Heavy- and light-chain edits against a Bacillaceae glycosyltransferase

A phenylalanine on a helix is the landmark of this site: a greasy aromatic ring with a lysine a few residues further along the same helix, so a binder meets oil and positive charge side by side. The target is a glycosyltransferase from Bacillaceae, possibly one domain of it, and the binder is an antibody Fv. The structures and the effects on binding described here all come from calculation; none was measured.

Target sequence: MKVSIITCTIRDQFMENVFRNYKQQQWDEKELIIILNKDELNLSKWQKEAENYQNVRVFQLHEGATLGDCLNFGILKANYDYIAKFDDDDCYGPNYLLNSMKAFENDDVFIIGKSSYYVYFTNKKH
Starting antibody, heavy and light chains: VH: EVQLVESGAEVKKPGSSVKVSCKASGGTYSNYVDTWVRQAPGQGLEWVGGFDSTKGTTNYAQKFQGRVTITADESTSTAYMELTSLTSEDTAVYYCARLNLKYDQPIDPWGQGTLVTVSS VL: DIQLTQSPSSLSASVGDRVTITCQASQDVSLFFNWYQQKPGKAPNLLIYDAIALATGVPSRFRGSGSGTDFTFTISSLQPEDIATYYCQQTLPDTGTFGQGTRLEIK

Predicted structure:
């Protein structure tokens, strides 16, 4: 089972936290899709940091885009069937994905979020 | 940063063929689409065709179907576009571009353009 | 082939103006849509991809919106260096049609 993690952010101050939450997950088959939703954020700076990690892509949408627009864009870019949403300001311990994926092993529901749980069946990308 | 370098300008006679090369350097990625676009003097951009590396397929604009062949050599990171049965209406600058489909957002570098002039 | 109708064909505006260019596709292309800038004698440069995403290194005054068949490109505050021709492109797999272009000039 492969997981695409989507993180939307408007704040540079959480950059280290975003990458740490991703890197520390005890789940090998993963990717991280970062969506910058603020015009003042520096796309090149985030992309340069992303080069230090496997399977991380960074995109920027103008600040008029809604959170829903950002999440839909992230789902469009996702390469994997399982979608997890990580908030930029939360802590996701090393076993978060491992434990979350066990809970969904026999379910039709594939989205996991800490502040709210979003679940999609993503056998086919749209 | 990925760079695309095209072969040099060509002068051709009507009825002949041209093969333009497009070499990629400065990066590696596995899932891409090569795109060929031309621009006649004073005119807009016109899509010629493309190669999708994930499907291994080519697609051509209908007006070029039967006259164009797009290929890629992964070992040299070089794409090719061959256009046959040239007429003066094929006089244009021919651009290659490459879209990365997977890790990076489209780094959509364009080649510098290859002027193909078809005249008697 | 998918047809793209880009409007207007040409446009004059003053520095600081908001500039809007539209493009209509003959069929639904979802978010598979790009915007390019081309200066005389140069290859096109990607500005906006997948309808709304900003390309790396592109100033945030350039914005894209829309989905399906109706797409809009906006320059929020026109700068002198924005003199160029702008093209829309649909990017559905297997095709890549361009609009006819919009020439933008400074008054």
């Amino acid at each position: 089972m492969k997981v695409s993690i989507i993180t939307c952010t408007i704040r540079d101050q959480f950059m280290e936290n975003v990458f740490r939450n991703y890197k520390q997950q005890q789940w090998d088959e993963k990717e991280l899709i970062i969506i910058l939703n603020k015009d003042e954020l520096n796309l090149s700076k985030w992309q340069k940091e992303a080069e230090n990690y496997q399977n991380v892509r960074v995109f920027q949408l103008h600040e008029g885009a809604t959170l829903g627009d950002c999440l839909n864009f992230g789902i469009l870019k996702a390469n994997y069937d399982y979608i997890a949403k990580f908030d930029d300001d939360d802590c996701y311990g090393p076993n978060y994905l491992l434990n979350s994926m066990k809970a969904f092993e026999n379910d039709d529901v594939f989205i996991i979020g800490k502040s709210s749980y979003y679940v999609y069946f993503t056998n086919k990308k749209h | 940063e990925v760079q695309l370098v095209e072969s040099g300008a060509e002068v051709k006679k009507p009825g002949s063929s041209v093969k333009v090369s497009c070499k990629a350097s400065g990066g590696t990625y596995s899932n891409y689409v090569d795109t060929w676009v031309r621009q006649a003097p004073g005119q807009g951009l016109e899509w010629v065709g493309g190669f999708d590396s994930t499907k291994g397929t080519t697609n051509y604009a209908q007006k070029f179907q039967g006259r164009v062949t797009i290929t890629a050599d992964e070992s040299t990171s070089t794409a090719y576009m061959e256009l046959t049965s040239l007429t003066s209406e094929d006089t244009a600058v021919y651009y290659c571009a490459r879209l990365n489909l997977k890790y990076d957002q489209p780094i959509d570098p364009w080649g510098q353009g290859t002027l193909v002039t078809v005249s008697s | 082939d998918i047809q793209l109708t880009q409007s207007p064909s040409s446009l004059s505006a003053s520095v600081g103006d908001r500039v809007t260019i539209t493009c209509q596709a003959s069929q639904d292309v979802s978010l598979f849509f790009n915007w390019y800038q081309q200066k005389p004698g140069k290859a096109p440069n990607l500005l906006i991809y997948d309808a709304i995403a900003l390309a790396t290194g592109v100033p945030s005054r350039f914005r894209g919106s829309g989905s399906g068949t109706d797409f809009t490109f906006t320059i929020s505050s026109l700068q002198p260096e924005d003199i160029a021709t702008y093209y829309c492109q649909q990017t559905l797999p297997d095709t890549g049609t361009f609009g006819q272009g919009t020439r933008l000039e400074i008054k």

Residues are numbered sequentially along each chain. The landmark is target Phe73, and the lysine is target Lys77. In the starting model the light chain covers this helix. Leu31 in CDR-L1 lies against target Leu76, while in CDR-L2 Ile52 and Ala53 pack on Phe73 and Asp50 both packs there and forms a salt bridge with Lys77. Further along CDR-L2, Leu54 pairs backbone to backbone with target Gln60, and Thr56 hydrogen-bonds to target Gln47. Framework residue Tyr49 rests on target Phe59, and framework Arg63 forms a salt bridge with target Asp39. The heavy chain contributes CDR-H3, where Tyr103 packs on target Arg57 and Gln105 reaches the strand at Val58 and Phe59. This design is the first baseline.

The first candidate carries the heavy-chain edit Asp104Asn, in CDR-H3. It is predicted to be tolerated, with affinity about level with the baseline, which stays in place. The original aspartate only grazes target Arg57, and the asparagine has no position the model is sure of. The edit removes a negative charge near an arginine, but a contact this slight probably had little to lose.

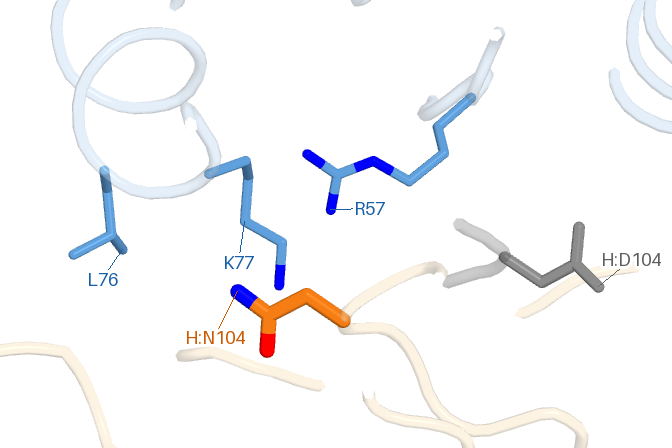
Heavy-chain Asp104Asn laid onto the earlier design's pose, with the old side chain in gray, the new one in orange and target Arg57, Leu76 and Lys77 in blue. Here and below, any dashes link polar atoms that lie close in one sampled model; the description keeps to bonds found in a majority of the models.

Next comes heavy-chain Tyr103Thr, one position earlier in the same loop. Predicted affinity is again about unchanged, and the baseline is kept. The tyrosine packs on target Arg57; the much smaller threonine makes only light contact with Arg57 and Phe59. Since losing a whole aromatic ring changes so little, that packing was probably contributing little to the predicted binding.

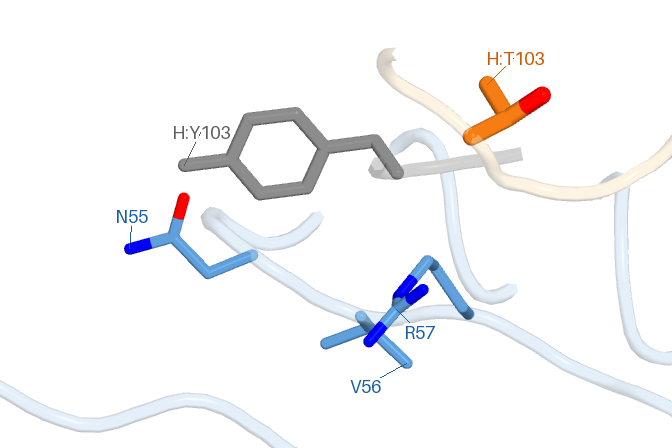
Heavy-chain Tyr103Thr beside target Asn55, Val56 and Arg57.

The next candidate moves to the light chain with Asp50Glu, in CDR-L2. It is a poorer predicted binder, so the aspartate remains. Asp50 packs on target Phe73 and pairs with Lys77, whereas the glutamate is not placed reliably at all. The charge is the same and only the length differs, which suggests that the shorter side chain suits this spot between ring and lysine better.

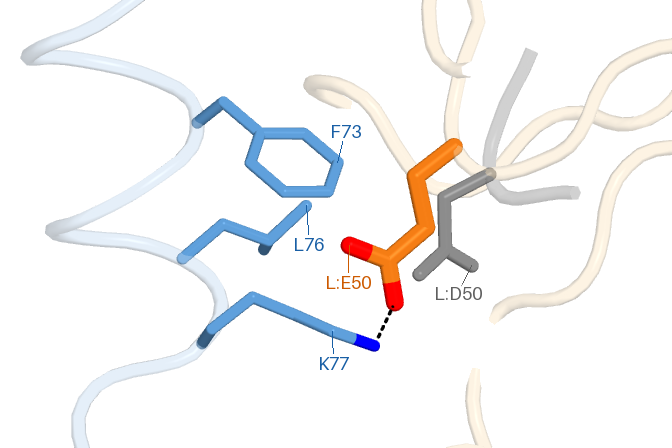
Light-chain Asp50Glu beside target Phe73, Leu76 and Lys77.

Light-chain Ile52Leu, also in CDR-L2, exchanges two side chains of equal size that branch differently. The modelled interface improves, and this candidate becomes the new baseline. Both residues pack on target Leu61 and Phe73, so the direct contacts do not account for the gain. Elsewhere, the side chain of light-chain Ser60 now hydrogen-bonds to the backbone of target Asp39, which may be part of the answer.

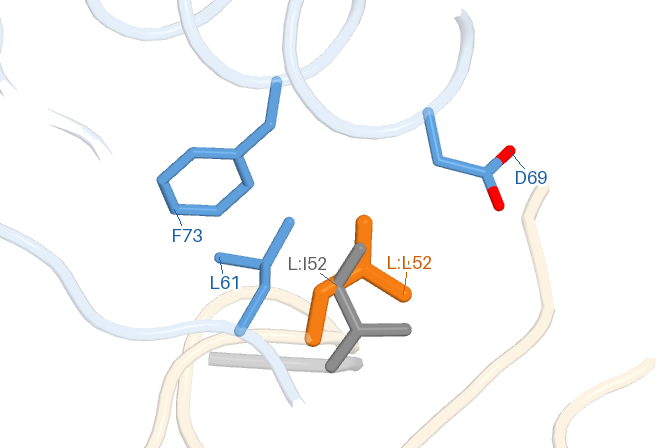
Light-chain Ile52Leu beside target Leu61, Asp69 and Phe73.

At the same position, light-chain Leu52Tyr is then tried on the new baseline. The calculation disfavors it, and Leu52 stays. The leucine sits against target Leu61 and Phe73, but the tyrosine finds no dependable position. A likely reason is that the larger ring, with its polar hydroxyl, is harder to accommodate than a compact, fully greasy side chain.

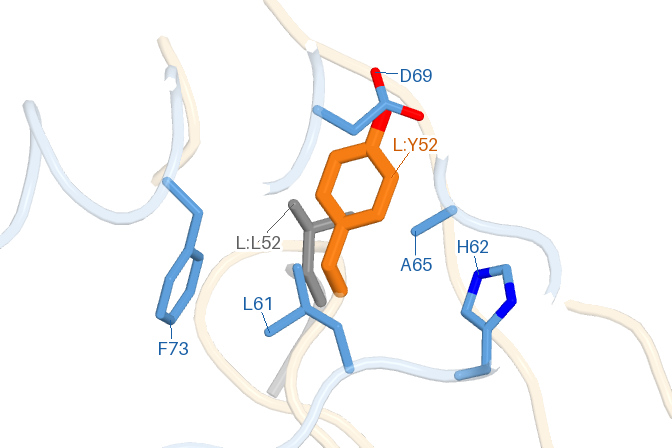
Light-chain Leu52Tyr beside target Leu61, His62, Ala65, Asp69 and Phe73.

Light-chain Asp50Glu returns, this time with Leu52 alongside it. It is once more predicted to be damaging, and the baseline is unchanged. The aspartate still packs on target Phe73 and holds its salt bridge with Lys77, and the glutamate is still without a trustworthy placement. The preference for the shorter acid therefore appears in both backgrounds, consistent with a limit on length rather than on charge.

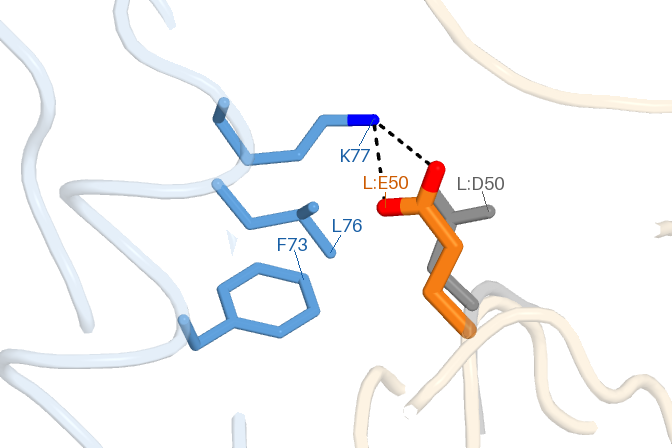
Light-chain Asp50Glu, on the Leu52 background, beside target Phe73, Leu76 and Lys77.

Back in CDR-H3, heavy-chain Gln105Gly removes a side chain altogether. The candidate is predicted to bind about as well as the baseline, which is retained. In the current model Gln105 no longer holds the strand contacts of the starting design and only brushes target Gln47, so there is little for the glycine to give up. The hydrogen bond from light-chain Ser60 to the backbone of target Asp39 also disappears, without a visible penalty in the prediction.

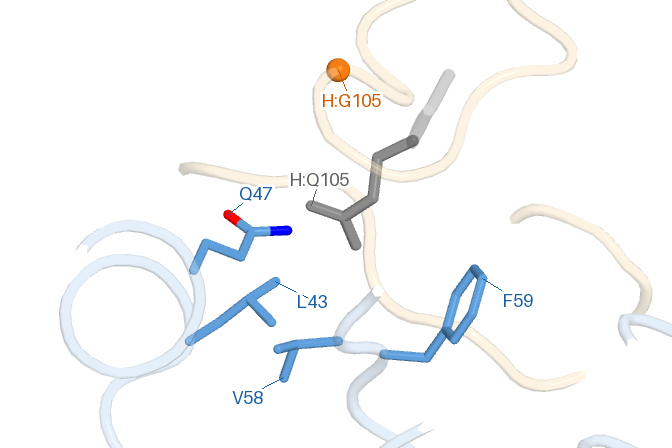
Heavy-chain Gln105Gly beside target Leu43, Gln47, Val58 and Phe59.

Heavy-chain Tyr103Thr is also tried again, now on the improved light chain. Predicted affinity hardly moves, and the tyrosine stays. In this model Tyr103 makes only fleeting contact with target Arg57 and Asn79, and the threonine keeps just the touch on Arg57. With so little contact on either side of the edit, a neutral result is unsurprising.

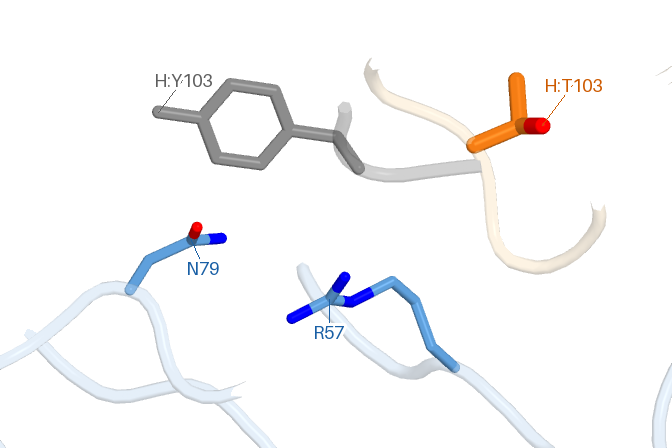
Heavy-chain Tyr103Thr, on the Leu52 background, beside target Arg57 and Asn79.

Light-chain Leu54Trp puts a large aromatic side chain at the far side of CDR-L2. The outcome is level with the baseline, which is not replaced. Leu54 packs on target Gln60; the tryptophan keeps the backbone pairing there and spreads onto Asp39 and His62. Yet the hydrogen bonds from light-chain Thr56 to target Gln47 and from Ser60 to the Asp39 backbone are lost, while light-chain Asp50 gains packing on Leu76. The added surface may simply be offset by those losses.

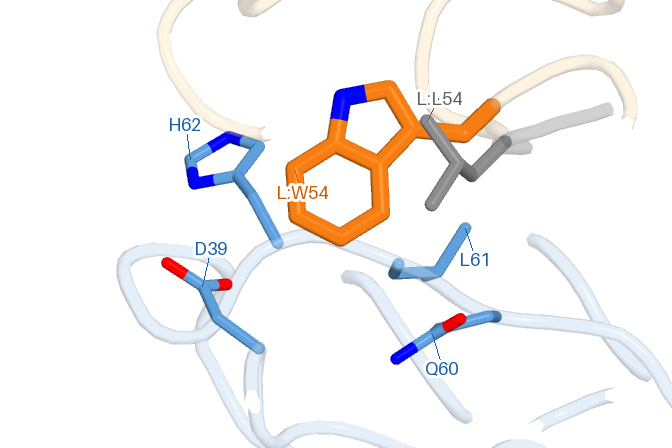
Light-chain Leu54Trp beside target Asp39, Gln60, Leu61 and His62.

Light-chain Leu52Phe brings an aromatic ring back to position 52, this time without a hydroxyl. The modelled interface deteriorates, and Leu52 is kept. The phenylalanine still meets target Leu61, but it gives up Phe73 for Ala65 and Asp69. Around it, Leu54 no longer packs on Gln60, and the hydrogen bonds made by Thr56 and Ser60 go too. As the greasy ring fares poorly as well as the tyrosine, bulk is a more likely problem here than polarity.

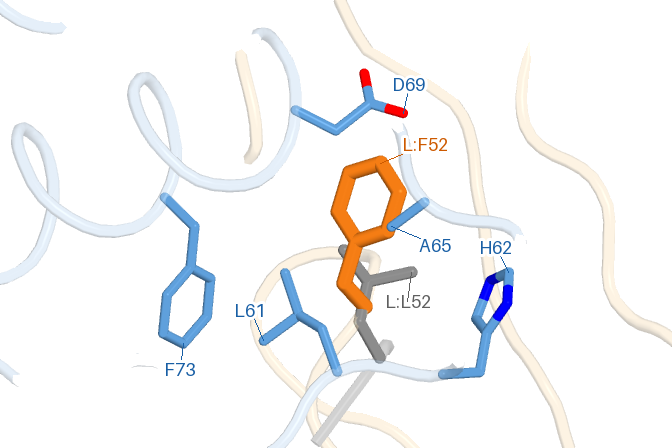
Light-chain Leu52Phe beside target Leu61, His62, Ala65, Asp69 and Phe73.

In CDR-L1, light-chain Leu31Ile is another exchange of equal-sized greasy residues. It is a better predicted binder and becomes the baseline. Leucine and isoleucine both pack on target Phe73 and Leu76, so the listed contacts do not explain the improvement. The difference in branching, close to the backbone in isoleucine, may let it fill the same space a little better.

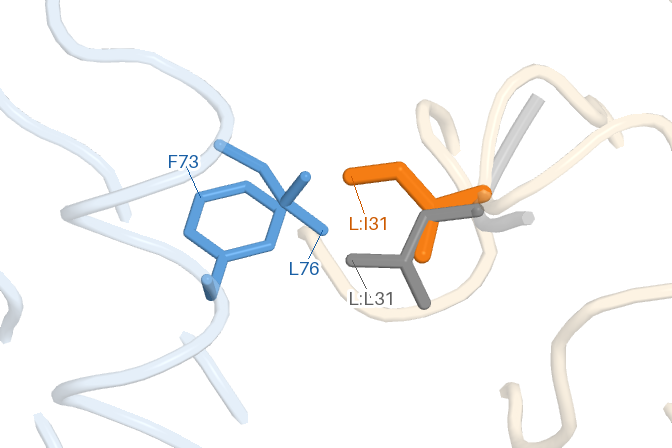
Light-chain Leu31Ile beside target Phe73 and Leu76.

The same position then receives light-chain Ile31Met, which swaps a compact branched side chain for a long, flexible one. Predicted affinity is lower, and Ile31 remains. The methionine keeps its packing on target Leu76 but loses Phe73. It is just as greasy in broad terms, so the likely cost lies in its shape and flexibility, which seem less suited to covering both residues at once.

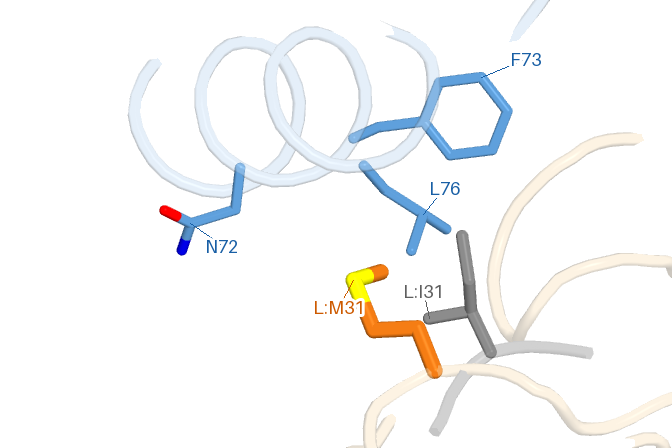
Light-chain Ile31Met beside target Asn72, Phe73 and Leu76.

Position 54 comes up again with light-chain Leu54Tyr. This edit is predicted to be advantageous, and the candidate takes over as the baseline. The tyrosine keeps the backbone pairing with target Gln60 and extends the packing from Gln60 to Leu61 and His62. There is a trade, as light-chain Arg63 loses its salt bridge with target Asp39 and packs on Gly64 instead. The broader aromatic contact plausibly outweighs that loss.

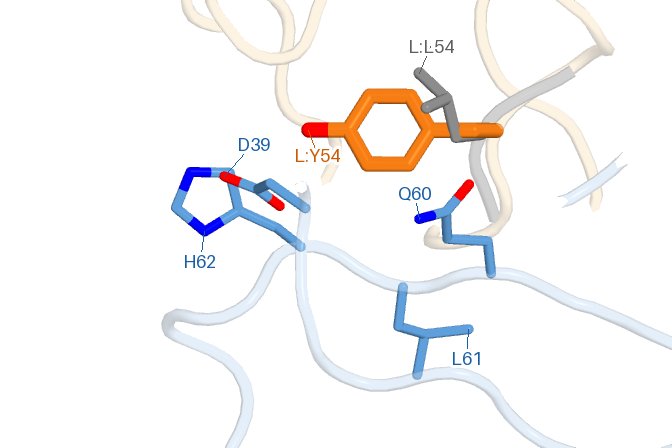
Light-chain Leu54Tyr beside target Asp39, Gln60, Leu61 and His62.

Light-chain Tyr49Asp changes a framework residue next to CDR-L2 from a large aromatic to a small acid. The candidate is a far poorer predicted binder, and Tyr49 stays. The tyrosine packs on target Phe59; the aspartate abandons that ring and forms a salt bridge with Lys77 instead. Light-chain Arg63 also loses its packing on Gly64. Lys77 already has an acidic partner in Asp50, so a second one probably adds too little to repay the lost aromatic packing.

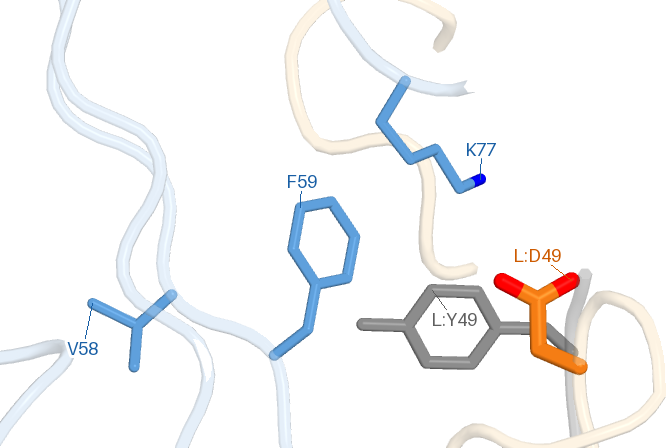
Light-chain Tyr49Asp beside target Val58, Phe59 and Lys77.

That completes the run. The best design is the baseline that Tyr49Asp failed to displace, and it differs from the starting antibody by light-chain Leu31Ile/Ile52Leu/Leu54Tyr. It is predicted to be a far better binder than the start, though the model of its interface is only moderately confident.

Final antibody, heavy and light chains: VH: EVQLVESGAEVKKPGSSVKVSCKASGGTYSNYVDTWVRQAPGQGLEWVGGFDSTKGTTNYAQKFQGRVTITADESTSTAYMELTSLTSEDTAVYYCARLNLKYDQPIDPWGQGTLVTVSS VL: DIQLTQSPSSLSASVGDRVTITCQASQDVSIFFNWYQQKPGKAPNLLIYDALAYATGVPSRFRGSGSGTDFTFTISSLQPEDIATYYCQQTLPDTGTFGQGTRLEIK

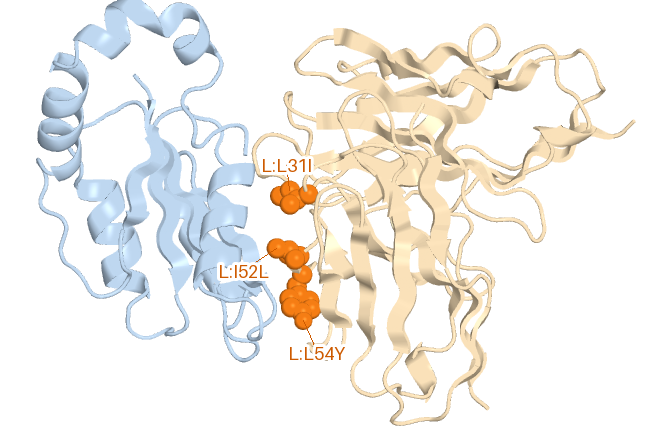
The whole final complex, with the target in pale blue, the binder in pale orange and the side chains that differ from the start as orange spheres.

What the predictions favor at this site is a light chain that covers target Phe73 closely and greets Lys77 with one well-placed acid. Position 31 wants a compact, branched greasy residue: isoleucine does better than leucine, and methionine does worse than isoleucine. Position 52 wants leucine; isoleucine is weaker, and both aromatics tried there are worse. Position 50 wants aspartate, since glutamate loses out twice despite carrying the same charge. Position 54 is where an aromatic can help, at least as tyrosine over target Gln60, Leu61 and His62. Tryptophan brought no clear gain there, though it was tried before Ile31 was in place. At position 49 the tyrosine on Phe59 looks worth protecting, although aspartate is the only alternative tested.

The heavy-chain loop is more forgiving in these calculations, with edits at 103, 104 and 105 all close to neutral. One caution applies to Asp104: in the final model it forms salt bridges with target Arg57 and Lys77, and its replacement by asparagine was tried only on the starting design. The things to avoid are extra length at position 50, bulk at position 52, and giving up aromatic packing at position 49 for another charge.